# Nanobody variants against an Alicyclobacillus DUF4406 protein

The starting design is a 123-residue nanobody (VHH) that sits against helices and loops of a DUF4406 domain-containing protein from Alicyclobacillus.

Target sequence: MKCIYLSGPMTGLPHGNRPAFLEAAQSLRARGFRVINPAEYGSPEDDWYAAMRRDIRMLMDADAVVTLPGWERSRGARLEVYVACQLNMPVYTLTACLRAAEEDLAKAPAIQLSLEL

Starting nanobody: DVQLVESGGGLVQPGGSLRLSCVASGFTFSQYDMGWVRQAPGKGLEWVSDILTGGFIVTADSVKGRFAISRDNAKNTLYLQMNRLKPEDTAVYYCARHSQGPGDDVLDSIDIAGQGTQVTVSS

Computed backbone of the complex, before any changes:
């Protein structure tokens, strides 16, 4: 059973985007995943640096990252995805993860970092 | 003293291509995350794509697969290759440098932008 960390934008969105995180966590848990949902911890008004440190600690406990829509516009989510990729943790979009069966997740398309030479 | 100068805009037919360039001066280009934002007539700023110092590229869904950002640190130049252009891509395109401070939404982290280059996609 895979443990998944949810990564996505929170700061500056309505209700801290908490409803999107909660819905994603519910859908993934219903499919048998263990989910670390950072929106269930802390306050949306927490200091950004403190929140990121807490979230990075939780990220380290996961096997994979699942991104919510809009993660590309979030510096925090970009950092989480970058860390995951550098540590050889797979990163999936929410849609790809929900489409794949739990035992087939390793076959789902994963986000690739692009490098410039 | 910091300057970003965009070029490469113009009038193009739907389905066509353009390559935008942005020449930077007055700062150590390779140490900054850089990107493109655009503003269509009567609209607010829209984030297009960023390339981070480590080479990590992120692109808005609306242009993913059609636009490709790149940078040449030796030439202090940022590029945007725009393919399969559509009328809704019509906008002034701005080269942007991101600050190194806190802030989560990437539009809020822009500290310097250029004067812009007009892209018009029309028959």
């Amino acid at each position: 059973m895979k443990c998944i960390y949810l990564s996505g934008p929170m700061t500056g969105l309505p209700h801290g985007n908490r409803p999107a995180f909660l819905e994603a966590a519910q859908s993934l848990r219903a499919r048998g995943f263990r989910v670390i949902n950072p929106a269930e911890y802390g306050s949306p008004e927490d200091d950004w640096y403190a929140a990121m440190r807490r979230d990075i600690r939780m990220l380290m406990d996961a096997d994979a990252v699942v991104t919510l829509p809009g993660w590309e516009r979030s510096r925090g989510a970009r950092l989480e995805v970058y860390v995951a990729c550098q540590l050889n943790m797979p990163v999936y979009t929410l849609t790809a993860c929900l489409r794949a069966a739990e035992e087939d997740l390793a076959k789902a398309p994963a986000i690739q970092l692009s490098l410039e030479l | 003293d910091v300057q970003l100068v965009e070029s490469g805009g113009g009038l193009v037919q739907p389905g066509g291509s353009l390559r935008l360039s942005c020449v930077a001066s007055g700062f150590t280009f390779s140490q900054y995350d850089m990107g493109w934002v655009r503003q269509a007539p009567g609209k607010g700023l829209e984030w297009v794509s960023d390339i981070l110092t480590g080479g990590f590229i992120v692109t808005a869904d609306s242009v993913k697969g059609r636009f490709a950002i790149s940078r040449d640190n030796a030439k202090n130049t940022l590029y945007l290759q725009m393919n399969r252009l559509k009328p809704e891509d019509t906008a002034v395109y701005y080269c942007a440098r991101h600050s190194q401070g806190p802030g989560d939404d990437v539009l809020d982290s822009i500290d310097i932008a250029g004067q812009g280059t007009q892209v018009t996609v029309s028959s």

Numbering is sequential along each chain and follows no antibody scheme. The binder's CDR3 loop, from G101 to V106, lies along target R73 to G76 and reaches target T11, W48 and Y49. Binder W47, D50 and V58 gather around target E72, R73 and R78, with a salt bridge between D50 and R78. Binder F56 rests against target R78, Y82 and L113, while binder I51 and I57 meet the target's C-terminal tail at E116 and S114, respectively.

All structures and outcomes here are computed, with each effect coming from a comparison of predicted interfaces and none from measurement. Each candidate is built from and compared with the parent, the best design up to that point.

## V58->K

The replacement is V58->K, and the predicted hold on the target is far looser. In the parent, V58 lies against target E72 and R78. The candidate cannot be placed reliably on the target, so its contacts are unknown. A long, positive side chain plausibly fits poorly beside that arginine.

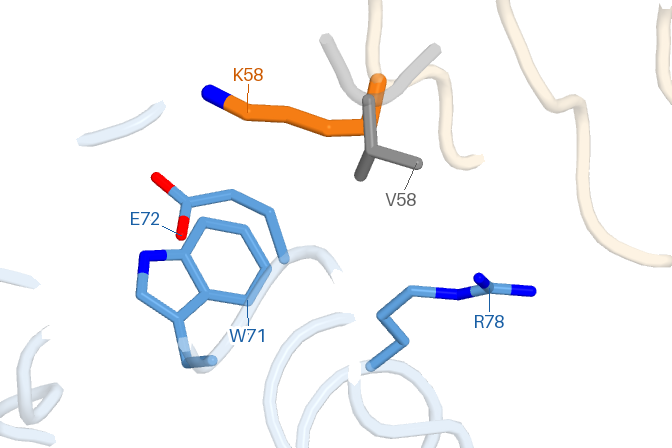
Binder V58->K beside target W71, E72 and R78, with the old side chain gray, the new one orange and target residues blue. In every panel, a dashed line is a polar contact in that particular model; the discussion ignores those that don't recur across predictions.

## V106->T

With V106->T, the modelled hold is essentially unchanged, and the parent stays. Threonine keeps valine's backbone hydrogen bond and packing with target R73 but gives up target R78, and binder V58 loses contact with target E72. The similar shape and preserved backbone bond may explain why a more polar residue is tolerated.

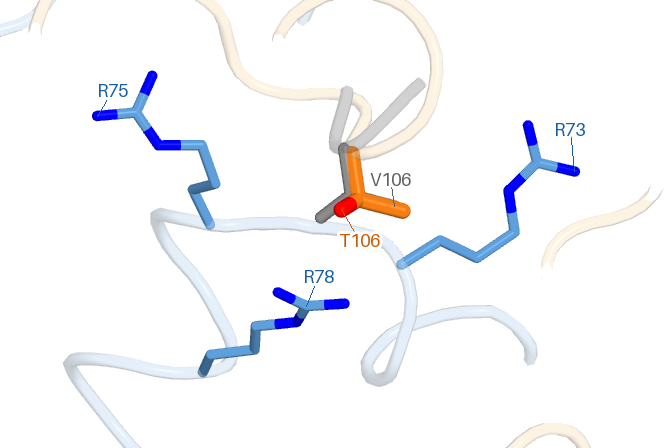
Binder V106->T with target R73, R75 and R78.

## T59->Y and D108->E

Predicted affinity following T59->Y and D108->E turns out about the same, and neither is kept. Binder position 59 only grazes target E72 with either side chain, and position 108 has no lasting target contact before or after. The salt bridge from binder D105 to target R73 disappears, which suggests that it is dispensable.

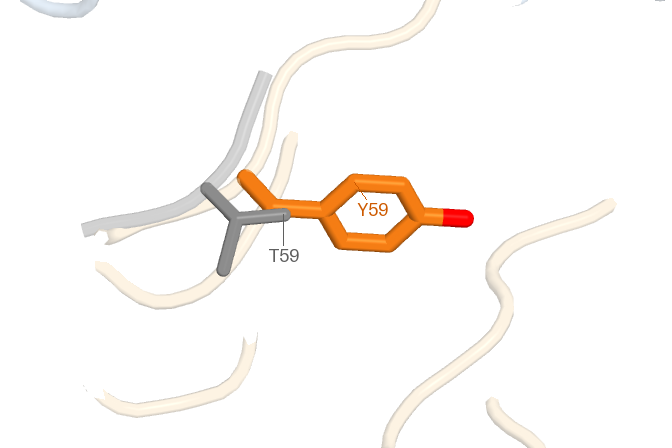
Binder T59->Y, with no target residue near enough to be drawn.

## F56->M and D105->N

Against the target, the candidate with F56->M and D105->N is predicted to perform better than the parent. Methionine retains phenylalanine's contacts with target R78, Y82 and L113 and also reaches W71. Binder N105 merely brushes target R73, where aspartate makes a salt bridge, and binder D104 loses its packing against target T11.

A flexible hydrophobic chain may follow this surface better than a rigid ring, although the gain cannot be assigned to either replacement alone. Both are carried forward in the new parent.

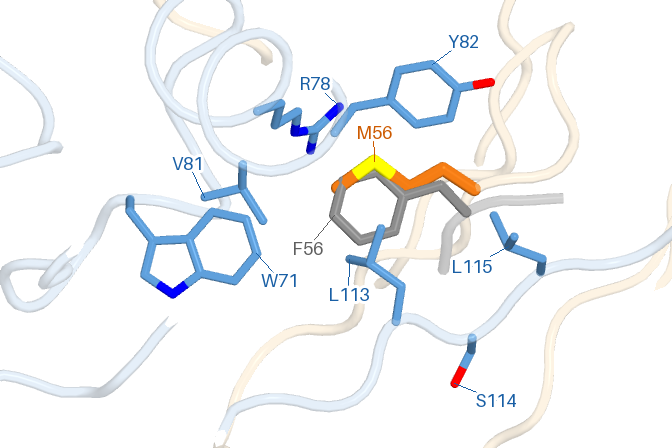
Binder F56->M among target W71, R78, V81, Y82, L113, S114 and L115.

## M56->F and V58->D

With M56->F and V58->D applied, binding is expected to be greatly reduced. The parent's M56 touches target W71, R78, Y82 and L113, and its V58 touches target E72 and R78, but the candidate has no dependable bound arrangement to compare. Since the starting design accommodates F56, suspicion falls mainly on aspartate, which would put negative charge near target E72. Taken with the lysine result, this suggests that binder position 58 accepts neither charge.

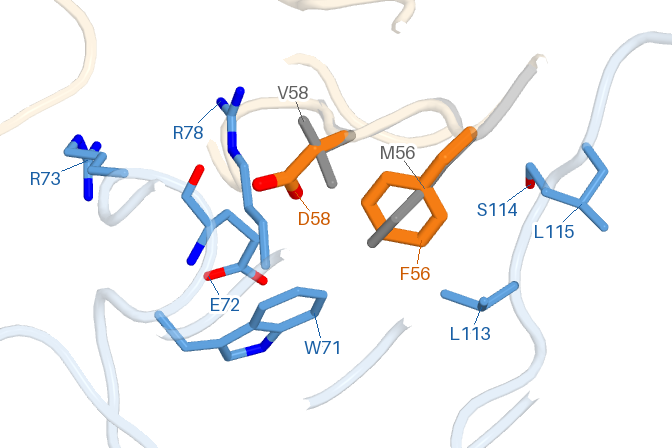
Binder M56->F and V58->D, laid onto the parent's pose, with target W71, E72, R73, R78, L113, S114 and L115.

## I51->Y and G101->Y

The binder receives I51->Y and G101->Y, and the computed outcome for binding is a decline. Y51 rests against target E116 as isoleucine does, but a backbone hydrogen bond that links the parent's R71 to target E116 is lost. Y101 gives up glycine's backbone hydrogen bond to target R75 and only skims target Y49. Either bulky ring could be disturbing the nearby backbone.

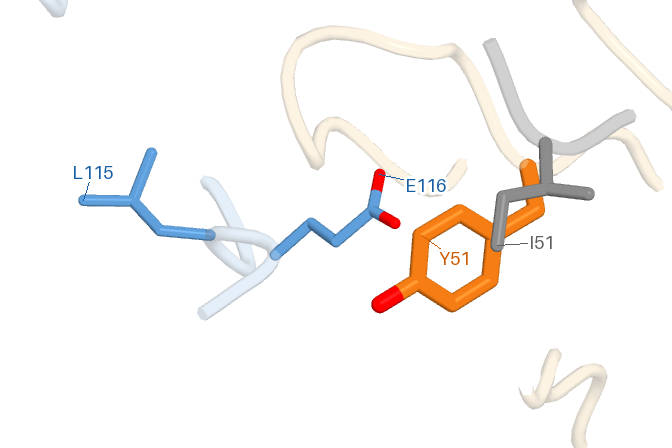
Binder I51->Y beside target L115 and E116.

## G101->H

The replacement G101->H leaves the predicted hold neither tighter nor looser, and it is not kept. Histidine preserves the backbone hydrogen bond to target R75. New packing joins binder P102 to target W48, binder D104 to target T11 and binder S109 to target R75, while binder G103 loses its backbone bond to that arginine. The gains and the loss may offset each other.

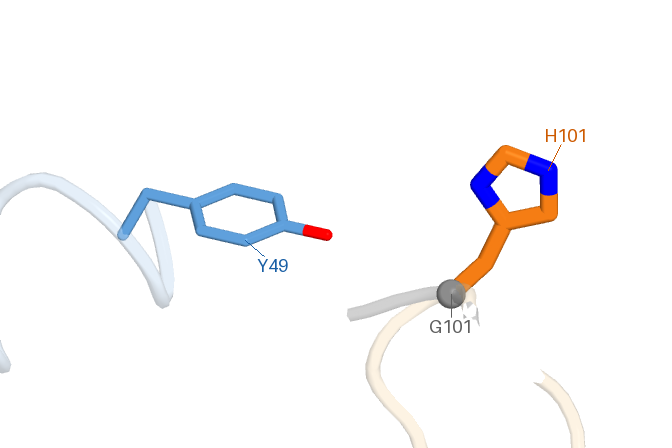
Binder G101->H near target Y49.

## L52->S and G55->E

With L52->S and G55->E, the modelled hold loosens. Serine loses leucine's faint contact with target R78. The parent's G55 forms a backbone-to-backbone hydrogen bond with target E116, whereas glutamate only brushes target S114 and L115.

Binder I51 and R71 also let go of target E116, and binder K64 loses its salt bridge with target E72. Binder P102 and D104 gain packing against target W48 and T11, respectively. Weaker attachment to the tail is a plausible cause of the decline, though the two replacements are not separated here.

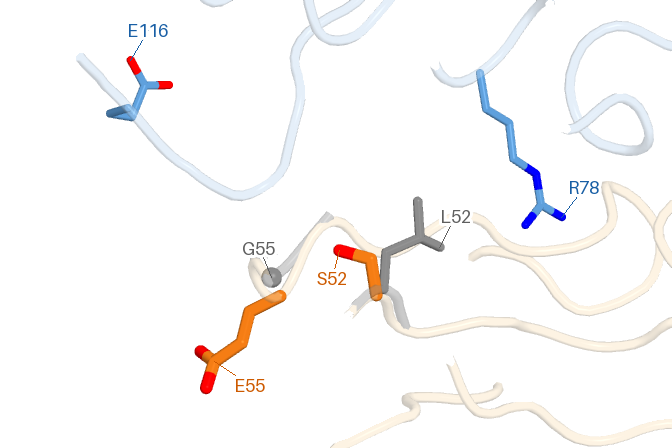
Binder G55->E and L52->S with target R78 and E116.

## I57->Y and Q100->D

Predicted affinity following I57->Y and Q100->D turns out much lower. Tyrosine keeps isoleucine's backbone hydrogen bond and packing with target S114 and adds contact with E116. Binder position 100 remains at the fringe of target Y49 and R75. Binder R71 loses its backbone bond to target E116, but these modest changes do not explain so large a drop.

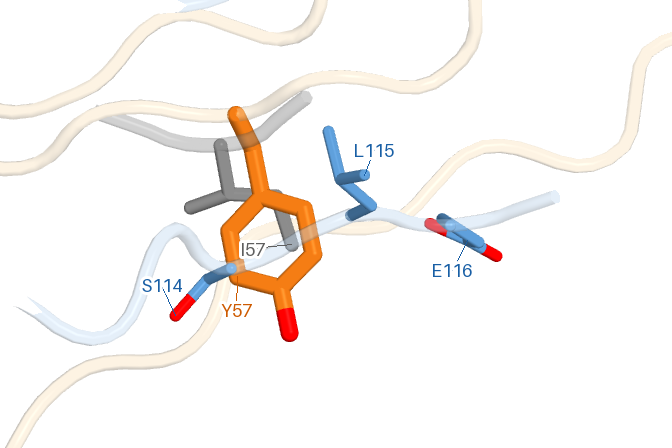
Binder I57->Y along target S114, L115 and E116.

## M56->I and I57->T

The candidate with M56->I and I57->T is predicted to perform far worse than the parent. I56 keeps target Y82 and picks up L115, but no longer reaches W71, R78 or L113. T57 holds the backbone hydrogen bond with target S114 while losing the packing there. Side chains with less reach seem to leave this surface poorly covered, though each one's share of the loss is unknown.

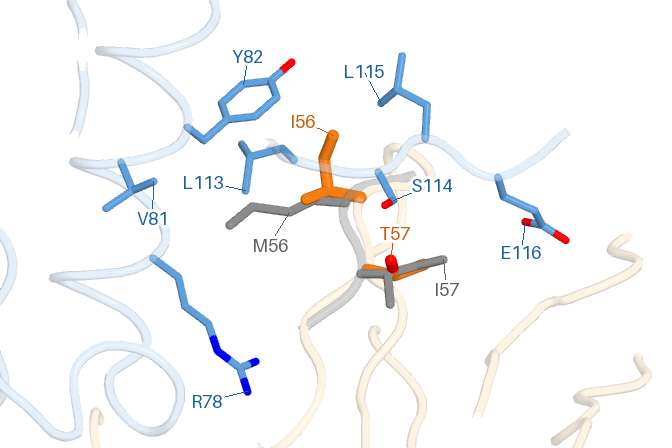
Binder M56->I and I57->T with target R78, V81, Y82 and L113 to E116.

## G55->K

With G55->K applied, binding is expected to be reduced. Glycine's backbone hydrogen bond with target E116 gives way to glancing contacts between lysine and target S114, L115 and E116. Glycine can adopt backbone angles that are costly for other residues, and this freedom may help the binder pair with the tail.

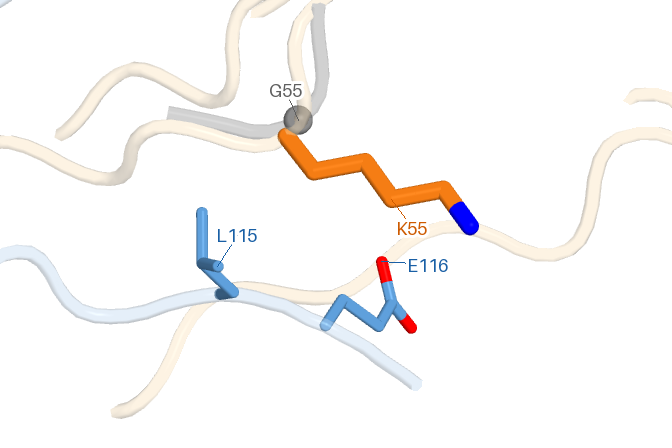
Binder G55->K beside target L115 and E116.

## G54->N

The binder receives G54->N, and the computed outcome for binding is an improvement. Glycine makes only marginal contact with target L115, whereas asparagine settles against target Y82. A flat amide can lie against an aromatic ring while staying partly in water, which may account for the gain. This candidate becomes the parent.

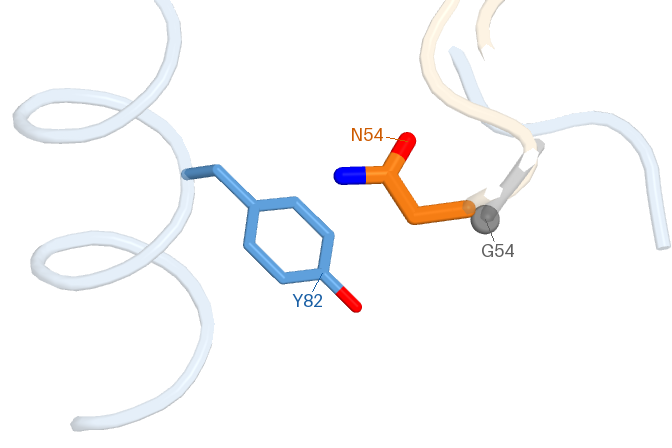
Binder G54->N next to target Y82.

## I51->N

The replacement is I51->N, and the predicted hold is about as tight as before. Isoleucine's packing against target E116 becomes a hydrogen bond from asparagine, and binder I57 now leans on that glutamate too. Glutamate offers both a short hydrocarbon stretch and hydrogen-bond acceptors, so either kind of partner may serve. The parent keeps I51.

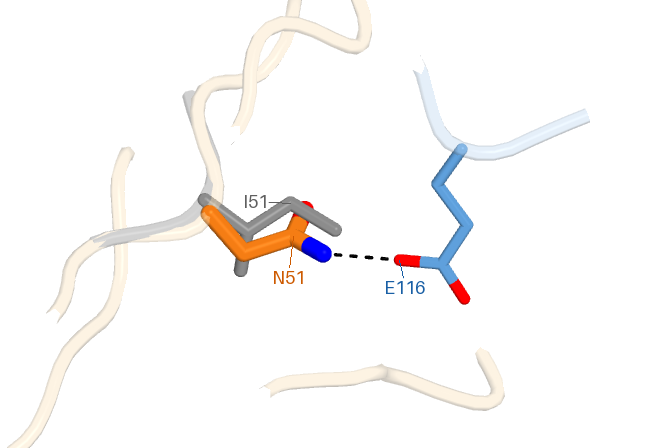
Binder I51->N next to target E116.

## G55->D and P102->L

With G55->D and P102->L, the modelled hold loosens. Aspartate retains the backbone hydrogen bond with target E116 and adds packing there. Leucine loses proline's contact with target Y49 and makes a backbone bond to target R75, while binder G101 loses its own.

Here the decline cannot come from a broken backbone bond at position 55. Backbone strain, repulsion between binder D55 and target E116, or the loss of proline's packing could each contribute.

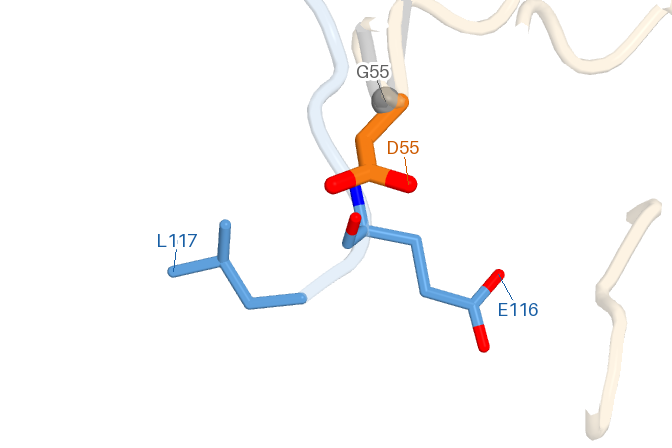
Binder G55->D with target E116 and L117.

## L52->F and P102->N

Predicted affinity following L52->F and P102->N turns out far lower. Phenylalanine, like leucine, hardly reaches target R78. Asparagine trades proline's packing against target Y49 for light contacts with target D47, W48, Y49 and R75.

Elsewhere, binder M56 loses target W71. Binder W47 and D104 gain packing against target R78 and W48, respectively, and binder G101 gains a backbone hydrogen bond to target Y49. Both candidates lacking P102 decline, which fits a useful contact between the proline and tyrosine rings, but each carries a second replacement.

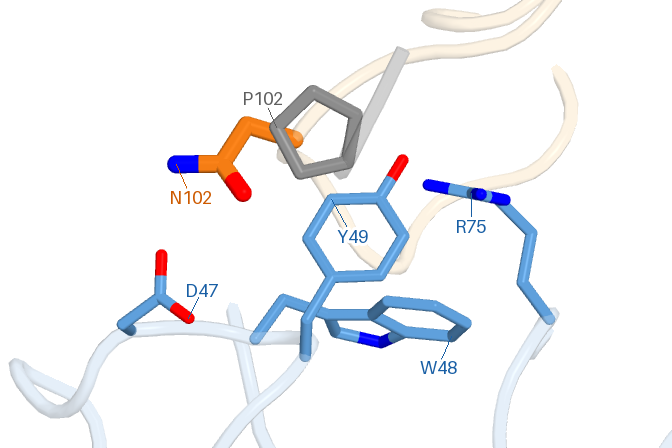
Binder P102->N with target D47, W48, Y49 and R75.

## G103->I

Against the target, the G103->I candidate is predicted to outperform the parent. Isoleucine keeps glycine's backbone hydrogen bond to target R75, and the new contacts arise around that same arginine: a salt bridge from binder D33, a backbone hydrogen bond from binder S99 and packing from binder S109. A branched residue restricts the backbone and may favor a loop shape that encloses the arginine. The replacement is carried forward.

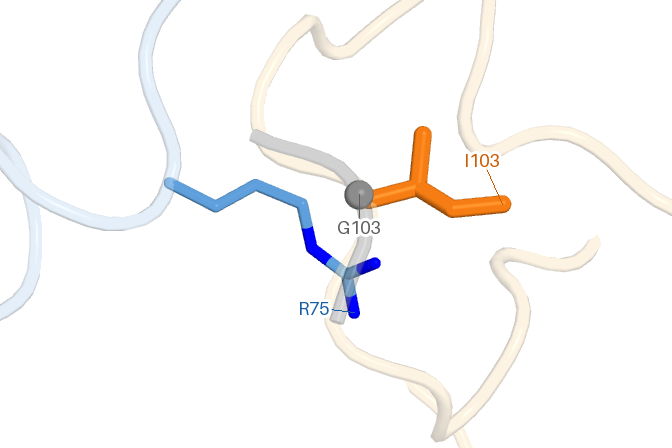
Binder G103->I beside target R75.

## D33->A

With D33->A applied, binding is expected to be reduced. Aspartate's salt bridge with target R75 is gone, and alanine makes no sustained contact with the target. As this is the only replacement, the result supports a useful role for the charge pair, and D33 stays.

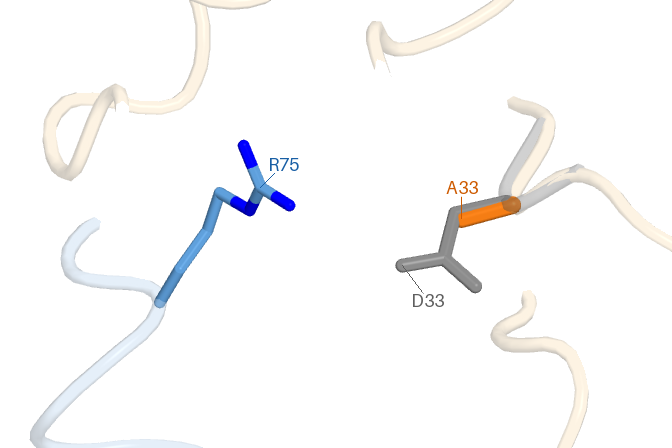
Binder D33->A near target R75.

## The resulting design

The best design in the series carries G54->N, F56->M, G103->I and D105->N. It ranks far above the starting design in predicted binding, and its interface is modelled with confidence.

Final nanobody: DVQLVESGGGLVQPGGSLRLSCVASGFTFSQYDMGWVRQAPGKGLEWVSDILTNGMIVTADSVKGRFAISRDNAKNTLYLQMNRLKPEDTAVYYCARHSQGPIDNVLDSIDIAGQGTQVTVSS

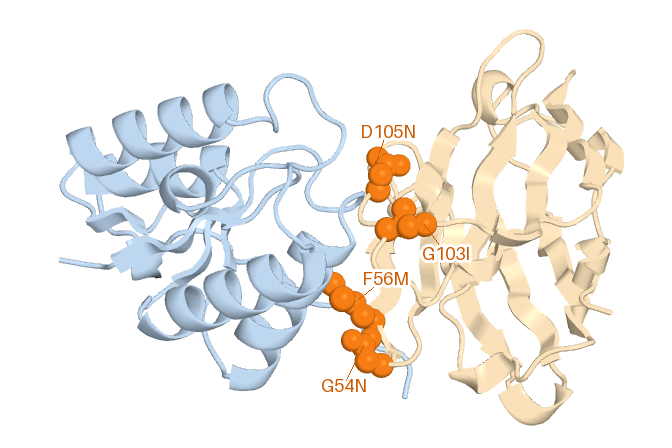
The whole final complex, with the target pale blue, the binder pale orange and side chains that differ from the start as orange spheres.

## What this target wants from a binder

The predictions favor a binder that surrounds target R75, with an acidic side chain at binder position 33, isoleucine at 103 and backbone hydrogen bonds from CDR3. Alongside, binder P102 lies against target W48 and Y49, and binder V106 pairs with the backbone of target R73. Binder D104 hydrogen-bonds to target W48 and S74 to G76, and binder D50 forms a salt bridge with target R78, though neither aspartate is tested by replacement.

Across the target's R78 to Y82 helix and its tail, the favored binder has asparagine at 54, glycine at 55, flexible hydrophobic methionine at 56, isoleucine at 57 and small, nonpolar valine at 58. The evidence for M56 and I57 comes only from paired replacements. There is some latitude elsewhere, as I51->N, G101->H, V106->T and the pair T59->Y and D108->E leave predicted binding about level.

The predictions argue against charged residues at binder positions 55 and 58 and against removing the charge at 33. Less firmly, they also disfavor replacing P102, shortening the side chains at 56 and 57 together, and combining I51->Y with G101->Y or I57->Y with Q100->D.